Researcher: The target is a bacterial orphan protein: MEMKDICPCVNLDCPNHGKCENCTSRHLNKGSLNYCAFYTVLPQLQEAVNASPESPAARKLAAMIETRLETYDKLMAKHGLTKQGQALLLKKVAGFSDY

The starting binder is a nanobody, numbered sequentially along its chain: QVQLVESGGGSVQPGGSLRLSCVVSGYTVSTYNNGWFRQVPGKGLEWVSGINRYILLPYYADSVKGRFTISQDNAKNTVYLQMNSLKPEDTAMYYCAATKSFLFSASSFDYWGKGTQVTVSS

Co-folded model of the target and the binder:
């Protein structure tokens, strides 16, 4: 089973899709989270903004998260992907490591 | 038009259980973050529970954690709140609400039901 077969990233046009070493290096150089990392921490981000939902910091963080999520929704629509399908792939990736 | 209709409220003794339902029309429940708020007379709205539309992860206020369970049934377009081990402090008007915002404050919710009363007393 190769990573390209279970890569959950919705940007199917990305030349690094399924190529985790290249994907990771690119995002480290950009200072950004790749798809897998973003969805891994999303539950903690939700708890963080809910702790003080009226604060300016929570509003700013929520807006940044929403922008990223809307971009992913558009990419899913472009490629005919579903949230249920990507959630299944995220579970498979989380179980992939032998470490 | 969007409509949220709560039901299942009522009176119970302390330690009892109730299941609230929120039947939604005008949008698909899976496309919104859905939540429950409650209001005690003389107090503001209190967030109780929500489901994140992106990963369908339930969230709870500390005061209800372990006692309440939020869920939704996409086929029935309905959101539920199972309330167990009810306390007099849970007495309130319960509202279901929906938002596309990641922020779960009352000001961020776009659609609201009319509420259903829950009364916990002997």
């Amino acid at each position: 089973m190769e990573m390209k077969d279970i890569c959950p990233c919705v940007n199917l046009d990305c030349p690094n899709h399924g190529k985790c070493e290249n994907c990771t290096s690119r995002h480290l150089n950009k200072g950004s989270l790749n798809y897998c990392a973003f969805y891994t921490v999303l539950p903690q981000l939700q708890e963080a903004v809910n702790a003080s939902p009226e604060s300016p910091a929570a509003r700013k963080l929520a807006a940044m998260i929403e922008t990223r999520l809307e971009t992913y929704d558009k990419l899913m629509a472009k490629h005919g992907l579903t949230k249920q399908g990507q959630a299944l792939l995220l579970k498979k990736v989380a179980g992939f490591s032998d470490y | 038009q969007v409509q949220l209709v709560e039901s299942g409220g009522g009176s119970v003794q302390p330690g009892g259980s109730l299941r609230l339902s929120c039947v939604v029309s005008g949008y698909t429940v899976s496309t919104y973050n859905n939540g429950w708020f409650r209001q005690v007379p003389g107090k503001g709205l209190e967030w109780v529970s929500g489901i994140n539309r992106y990963i369908l992860l339930p969230y709870y206020a500390d005061s209800v954690k372990g006692r309440f369970t939020i869920s939704q049934d996409n086929a029935k377009n309905t959101v539920y709140l199972q309330m167990n081990s009810l306390k007099p402090e849970d007495t309130a008007m319960y509202y279901c609400a929906a938002t596309k915002s990641f922020l779960f404050s009352a000001s961020s919710f776009d659609y609201w039901g009319k509420g259903t009363q829950v009364t916990v007393s002997s």

Modeller: The structures and the effects on binding are all computed predictions, not measurements.

Researcher: The binder's R53, in CDR2, forms a salt bridge with the target's D73. What would you anticipate from R53F?

Modeller: Essentially no change in predicted binding, so the start remains the current lead. F53 rests against the target's K83, while the binder's Y54 gains a hydrogen bond to D73, perhaps offsetting the lost bridge.

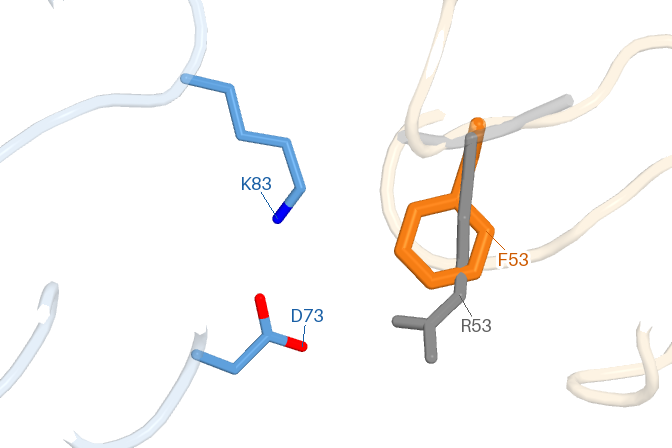
R53F near the target's D73 and K83, with the old side chain gray, the new one orange and target residues blue. In every panel, a dashed line is a polar contact in that particular model; the text goes by what most predictions agree on, which may be fewer bonds.

Researcher: N52, also in CDR2, hydrogen-bonds to the target's Q46. Does N52H lose affinity?

Modeller: Yes, predicted affinity falls. H52 has no reliable placement, so contacts cannot explain the loss.

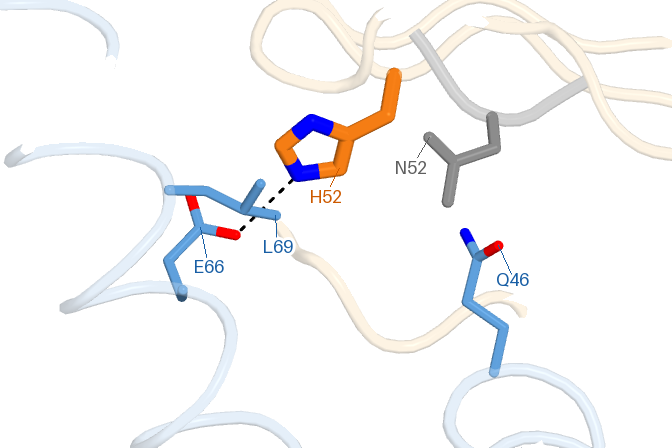
N52H with the target's Q46, E66 and L69.

Researcher: Is replacing that same Q46 partner through N52Y positive, negative or null?

Modeller: Negative in the prediction, again with an uncertain pose. Both rings are bulkier than asparagine, so space may be tight. N52 stays.

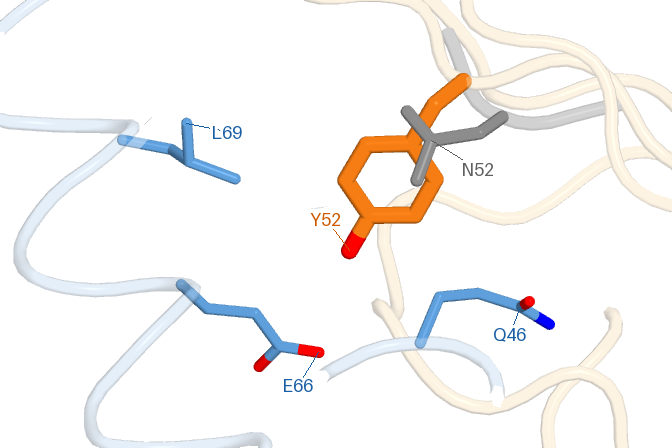
N52Y with the target's Q46, E66 and L69.

Researcher: Could R53P, replacing the arginine paired with the target's D73, give a tighter hold?

Modeller: No, the predicted hold stays similar, and R53 remains. Proline only grazes the target's K83, but the binder's Y54 again bonds to D73. The salt bridge seems dispensable in this design.

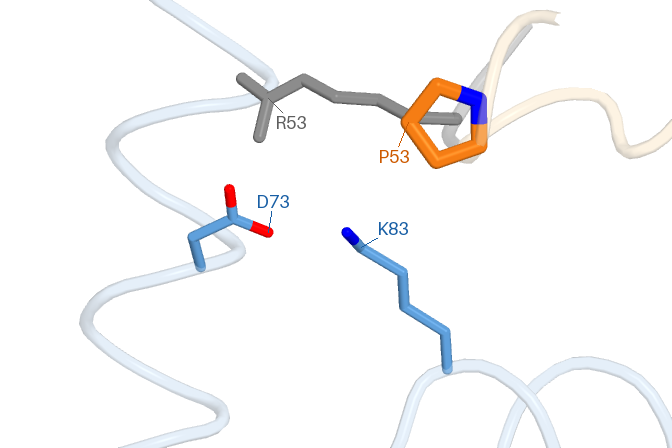
R53P with the target's D73 and K83.

Researcher: L57 in CDR2 lies against the target's P43. What do you expect from L57I?

Modeller: Essentially the same predicted binding, so leucine stays. Isoleucine meets P43 only lightly, suggesting that this hydrophobic contact tolerates some reshaping.

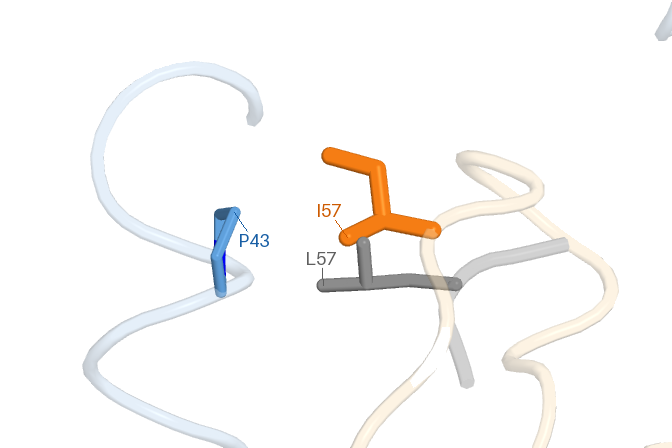
L57I with the target's P43.

Researcher: F104 in CDR3 contacts the target's Q46 and N50. Does F104N cost affinity?

Modeller: No, predicted affinity is preserved, though the edit is not kept. N104 still touches N50 and adds a backbone hydrogen bond to it. These polar neighbours apparently do not require a ring.

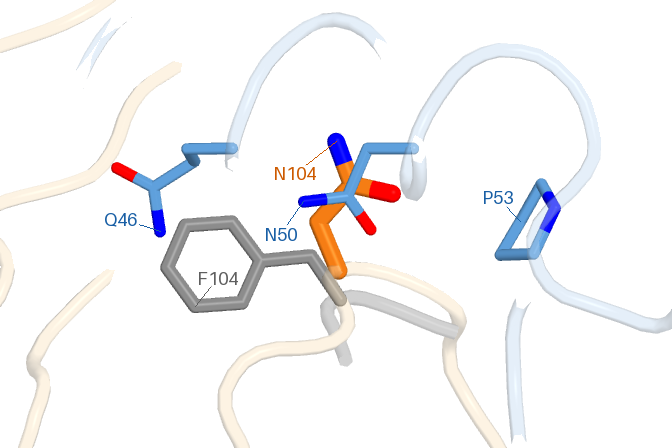
F104N with the target's Q46, N50 and P53.

Researcher: Y59 in CDR2 covers the target's Q46 and E47. Which way does Y59T move affinity?

Modeller: Neither way, as computed, so tyrosine stays. Threonine just brushes Q46, which hints that tyrosine's broader contact brings little net benefit.

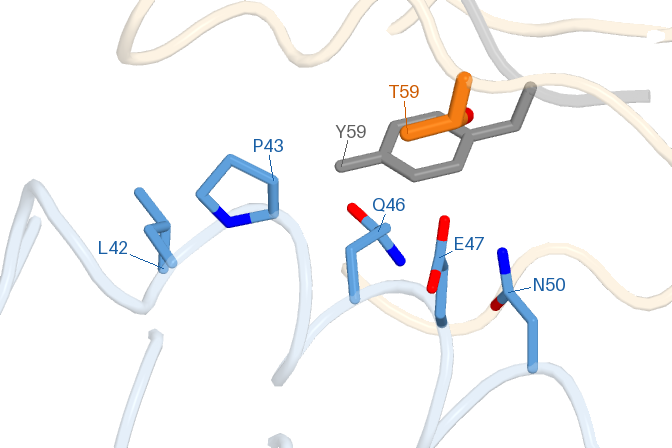
Y59T with the target's P43, Q46 and E47.

Researcher: S101 in CDR3 hydrogen-bonds to the target's E66. Could S101R tighten the hold?

Modeller: Yes, a tighter hold is predicted, making this the current lead. Arginine lies along E66 and forms a salt bridge, so reach and opposite charge probably both help. The binder's S30 also gains a backbone hydrogen bond to the target's K83, and its Y54 engages the target's Y72 and D73.

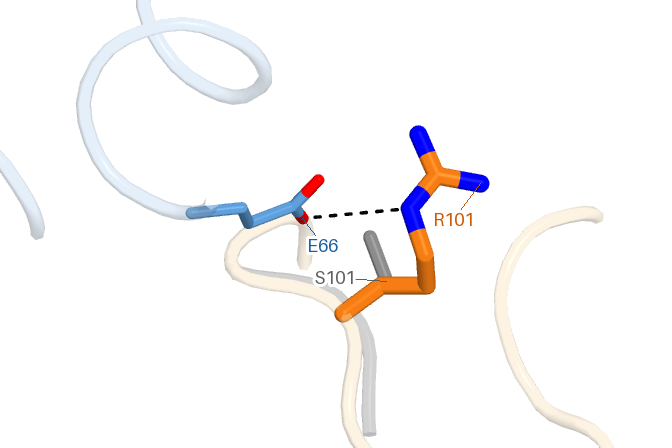
S101R with the target's E66.

Researcher: That S30 is in CDR1. The binder's Y59 now bonds to the target's P43 backbone, besides covering Q46 and E47. What would S30W/Y59W do?

Modeller: Predicted binding declines, and the pair is dropped. W59 spans those same target residues, but W30 scarcely reaches K83, and the binder's Y54 loses its Y72 and D73 contacts. Added bulk may shift the loops, though neither edit can be blamed alone.

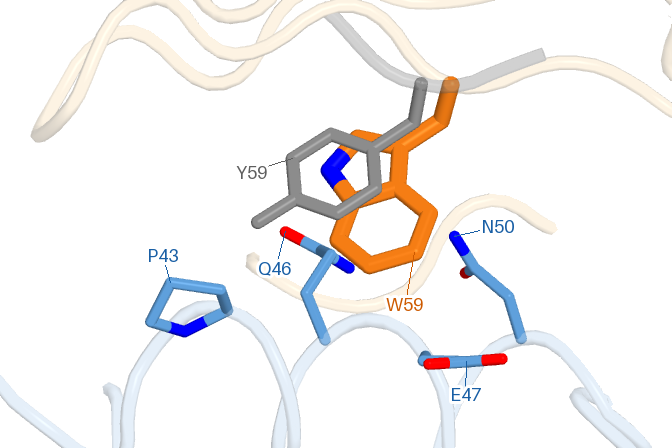
Y59W with the target's P43, Q46, E47 and N50.

Researcher: In the current lead, R53 bridges to the target's D73 and bonds through its backbone to K83, a nearby like charge. Does R53Y lose affinity?

Modeller: No, it gains predicted affinity and is carried forward. Tyrosine leans on D73 and hydrogen-bonds to it, plausibly satisfying the acid without repelling K83. The binder's Y54 leaves D73, bonds to the target's Y35, and settles against Y39 and M76.

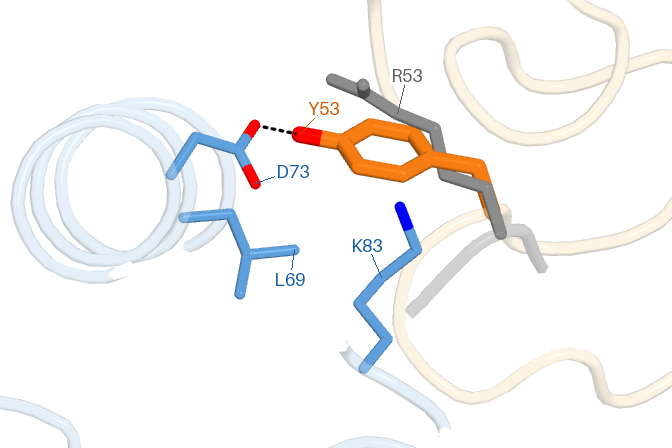
R53Y with the target's L69, D73 and K83.

Researcher: The binder's Y59 still bonds to the target's P43 backbone and covers Q46 and E47. Is Y59F positive, negative or null?

Modeller: Positive in the prediction, and it joins the current lead. The hydrogen bond goes, but the ring rests on P43, Q46 and E47, and the binder's F102 gains contact with the target's L42 and L45. Shedding the hydroxyl may let the ring sit more comfortably.

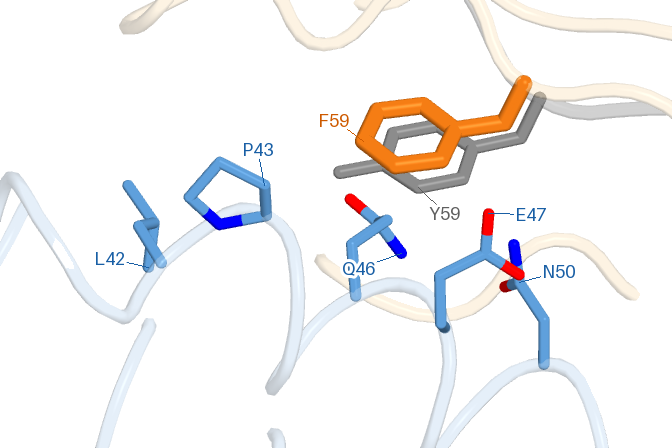
Y59F with the target's P43, Q46 and E47.

Researcher: Could L57R, replacing the leucine against the target's P43, strengthen the grip?

Modeller: No, the predicted grip is far looser, so leucine stays. Arginine forms a salt bridge with the target's E47, but the P43 contact disappears, as do the binder's backbone bonds from S30 and Y53 to the target's K83. The new charge pair may pull the binder out of position.

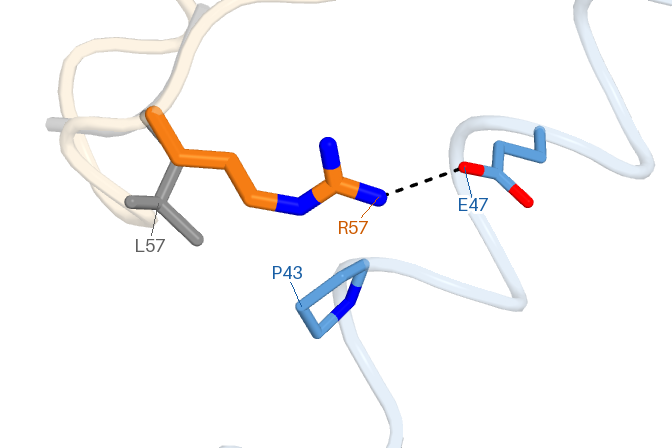
L57R with the target's P43 and E47.

Researcher: The binder's Y53 touches and hydrogen-bonds to the target's D73 and, through its backbone, K83. What do you anticipate for Y53L?

Modeller: A large predicted decline, so it is discarded. Leucine offers D73 no hydrogen bond and hardly meets K83. The binder's Y54 also loses the target's Y35 and Y39, suggesting that Y53 helps position its neighbour.

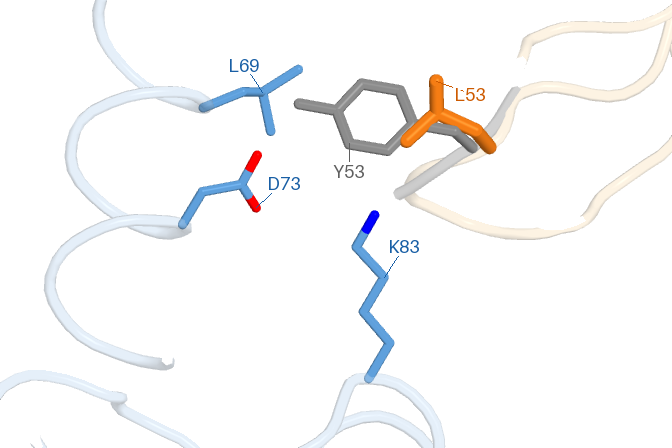
Y53L with the target's L69, D73 and K83.

Researcher: T28 in CDR1 has no steady target contact. F102 in CDR3 nestles among the target's L42, L45, Q46, V49, A62, I65, E66 and L69, with backbone bonds to Q46 and E66. Does T28S/F102L sacrifice affinity?

Modeller: No, predicted affinity rises, and both edits enter the current lead. S28 still has no steady contact. L102 keeps the backbone bonds with a smaller footprint, on I65 and E66, while the binder's Y53 reaches L69. The smaller side chain may let the loops settle better, but this step cannot separate the edits.

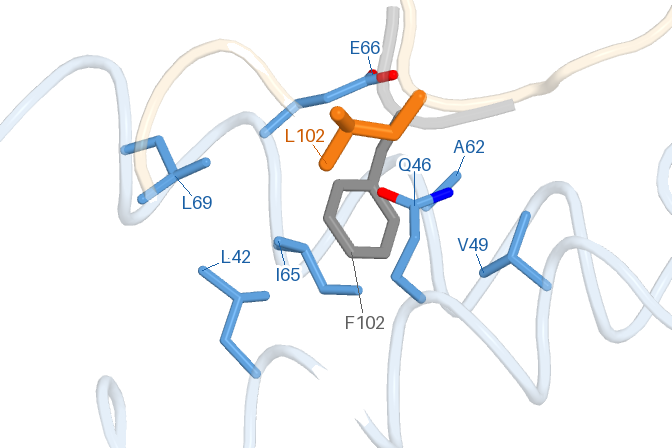
F102L with the target's Q46, I65, E66 and L69.

Researcher: The binder's Y53 now lies against the target's L69, D73 and K83, still bonding to the latter two. What is the effect of Y53F?

Modeller: Strongly negative, as computed, so tyrosine stays. Phenylalanine only skims K83, and the binder's Y54 again loses the target's Y35 and Y39. Only the hydroxyl is removed, so its bond to D73 probably anchors this arrangement. R53F was presumably neutral because the starting design had no such arrangement to lose.

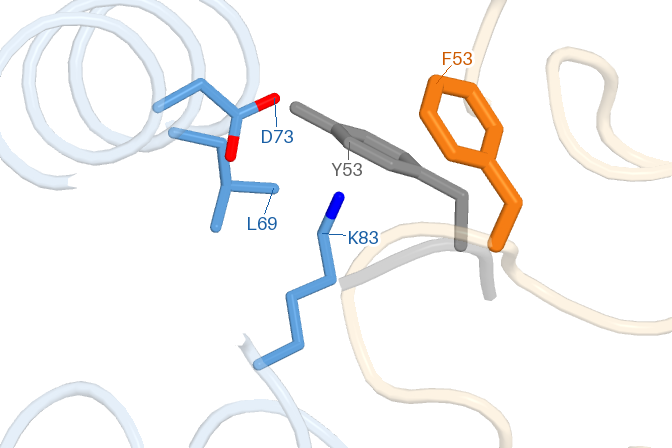
Y53F with the target's L69, D73 and K83.

Researcher: Could Y53S/L57T hold tighter, replacing both that tyrosine at the target's D73 and the leucine at P43?

Modeller: No, the predicted hold is much looser, and neither edit is kept. T57 still contacts P43, while S53 bonds to K83 instead of D73. The binder's Y54 returns to D73, giving up the target's Y35, Y72 and M76. Serine may be too short to replace tyrosine, although threonine could share the blame.

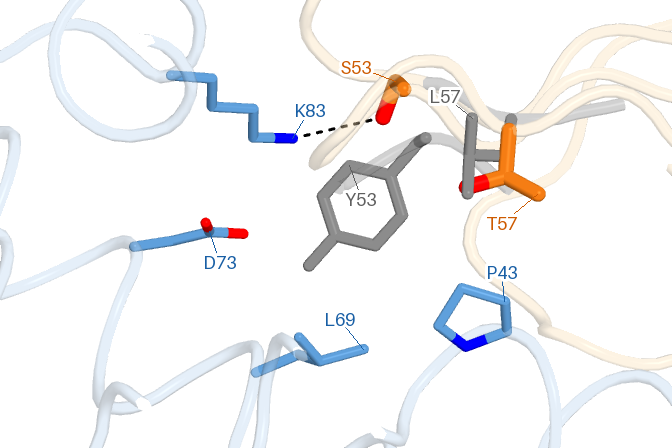
Y53S/L57T with the target's P43, L69, D73 and K83.

Researcher: The binder's F59 spans the target's P43, Q46 and E47. What would you expect of F59I?

Modeller: A decline in predicted binding, so phenylalanine stays. Of those residues, isoleucine retains only Q46. A flat, nonpolar ring seems to cover this helix face better, and new CDR3 contacts do not compensate.

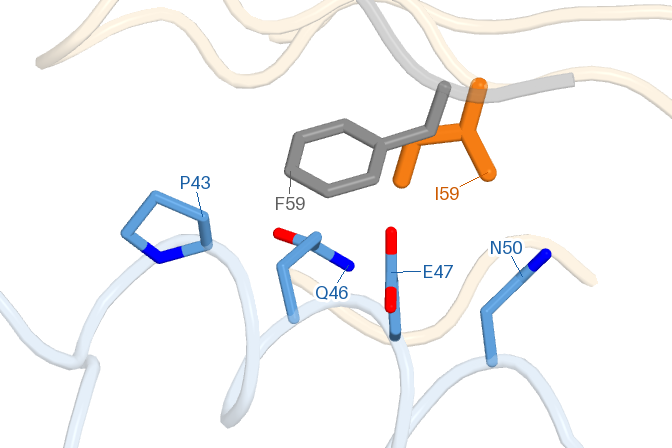
F59I with the target's P43, Q46, E47 and N50.

Researcher: The binder's R101 forms a salt bridge with the target's E66. Does R101E lose affinity?

Modeller: Yes, the predicted loss is large, and arginine stays. Glutamate makes little contact with E66, as expected of like charges. The binder's Y53 also loses its bond to the target's D73, so the disturbance appears to spread beyond CDR3.

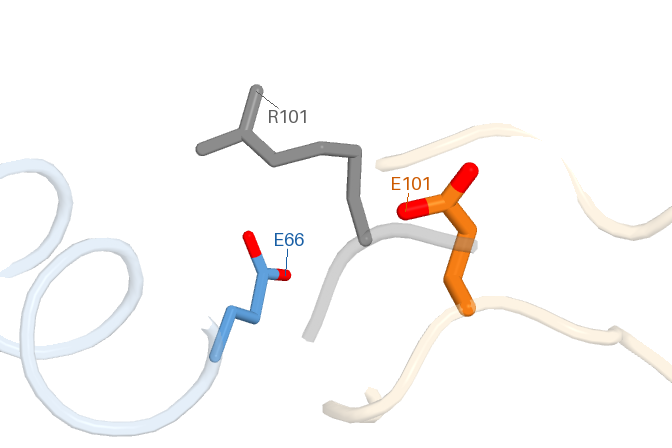
R101E with the target's E66.

Researcher: The binder's L102 touches the target's I65 and E66, with backbone bonds to Q46 and E66. Is L102F, with S28 retained, positive, negative or null?

Modeller: Negative in the prediction, so leucine stays. Phenylalanine regains broad contact, including the target's L42, L45, V49 and A62, but the binder's Y53 loses L69 and its backbone bond to K83. This isolates a preference for leucine, perhaps because the ring's bulk compromises the fit of CDR2.

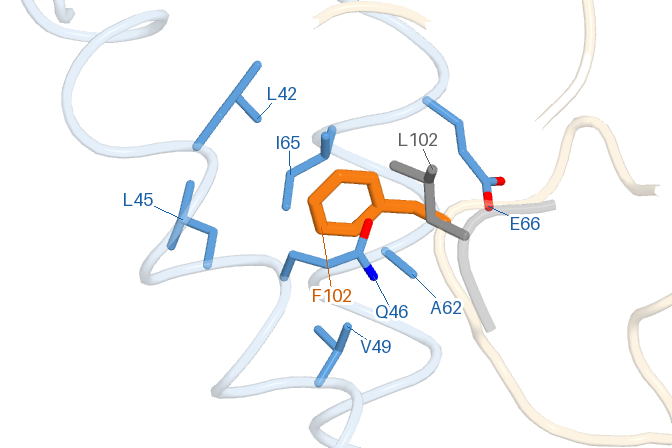
L102F with the target's L42, L45, Q46, V49, A62, I65 and E66.

Researcher: Which design comes out best overall?

Modeller: The one carrying T28S/R53Y/Y59F/S101R/F102L, predicted to bind far better than the start, with a confidently modelled interface: QVQLVESGGGSVQPGGSLRLSCVVSGYSVSTYNNGWFRQVPGKGLEWVSGINYYILLPFYADSVKGRFTISQDNAKNTVYLQMNSLKPEDTAMYYCAATKRLLFSASSFDYWGKGTQVTVSS

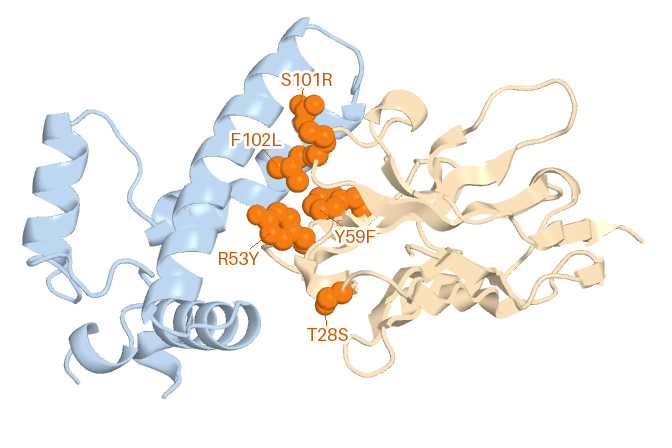
The final complex, with the target pale blue, the binder pale orange and side chains that differ from the start as orange spheres.

Researcher: What does this target want from a binder?

Modeller: In CDR3, the predictions favor arginine at 101, paired with the target's E66, and leucine at 102, against I65 with its backbone bonded to Q46 and E66. Position 104 looks more permissive, and T28S in CDR1 has no demonstrated benefit of its own.

In CDR2, they favor tyrosine at 53, whose hydroxyl reaches the target's D73 and seems to free the binder's Y54 for the patch around the target's Y35, Y39 and M76. They also favor asparagine at 52 for the target's Q46, an aliphatic side chain at 57 for P43, and phenylalanine at 59 across P43, Q46 and E47.

They argue against rings at 52, arginine at 57, an acid at 101, and removing the tyrosine hydroxyl at 53. An added salt bridge or a larger footprint is not enough in itself: both can accompany weaker predicted binding when contacts elsewhere are lost.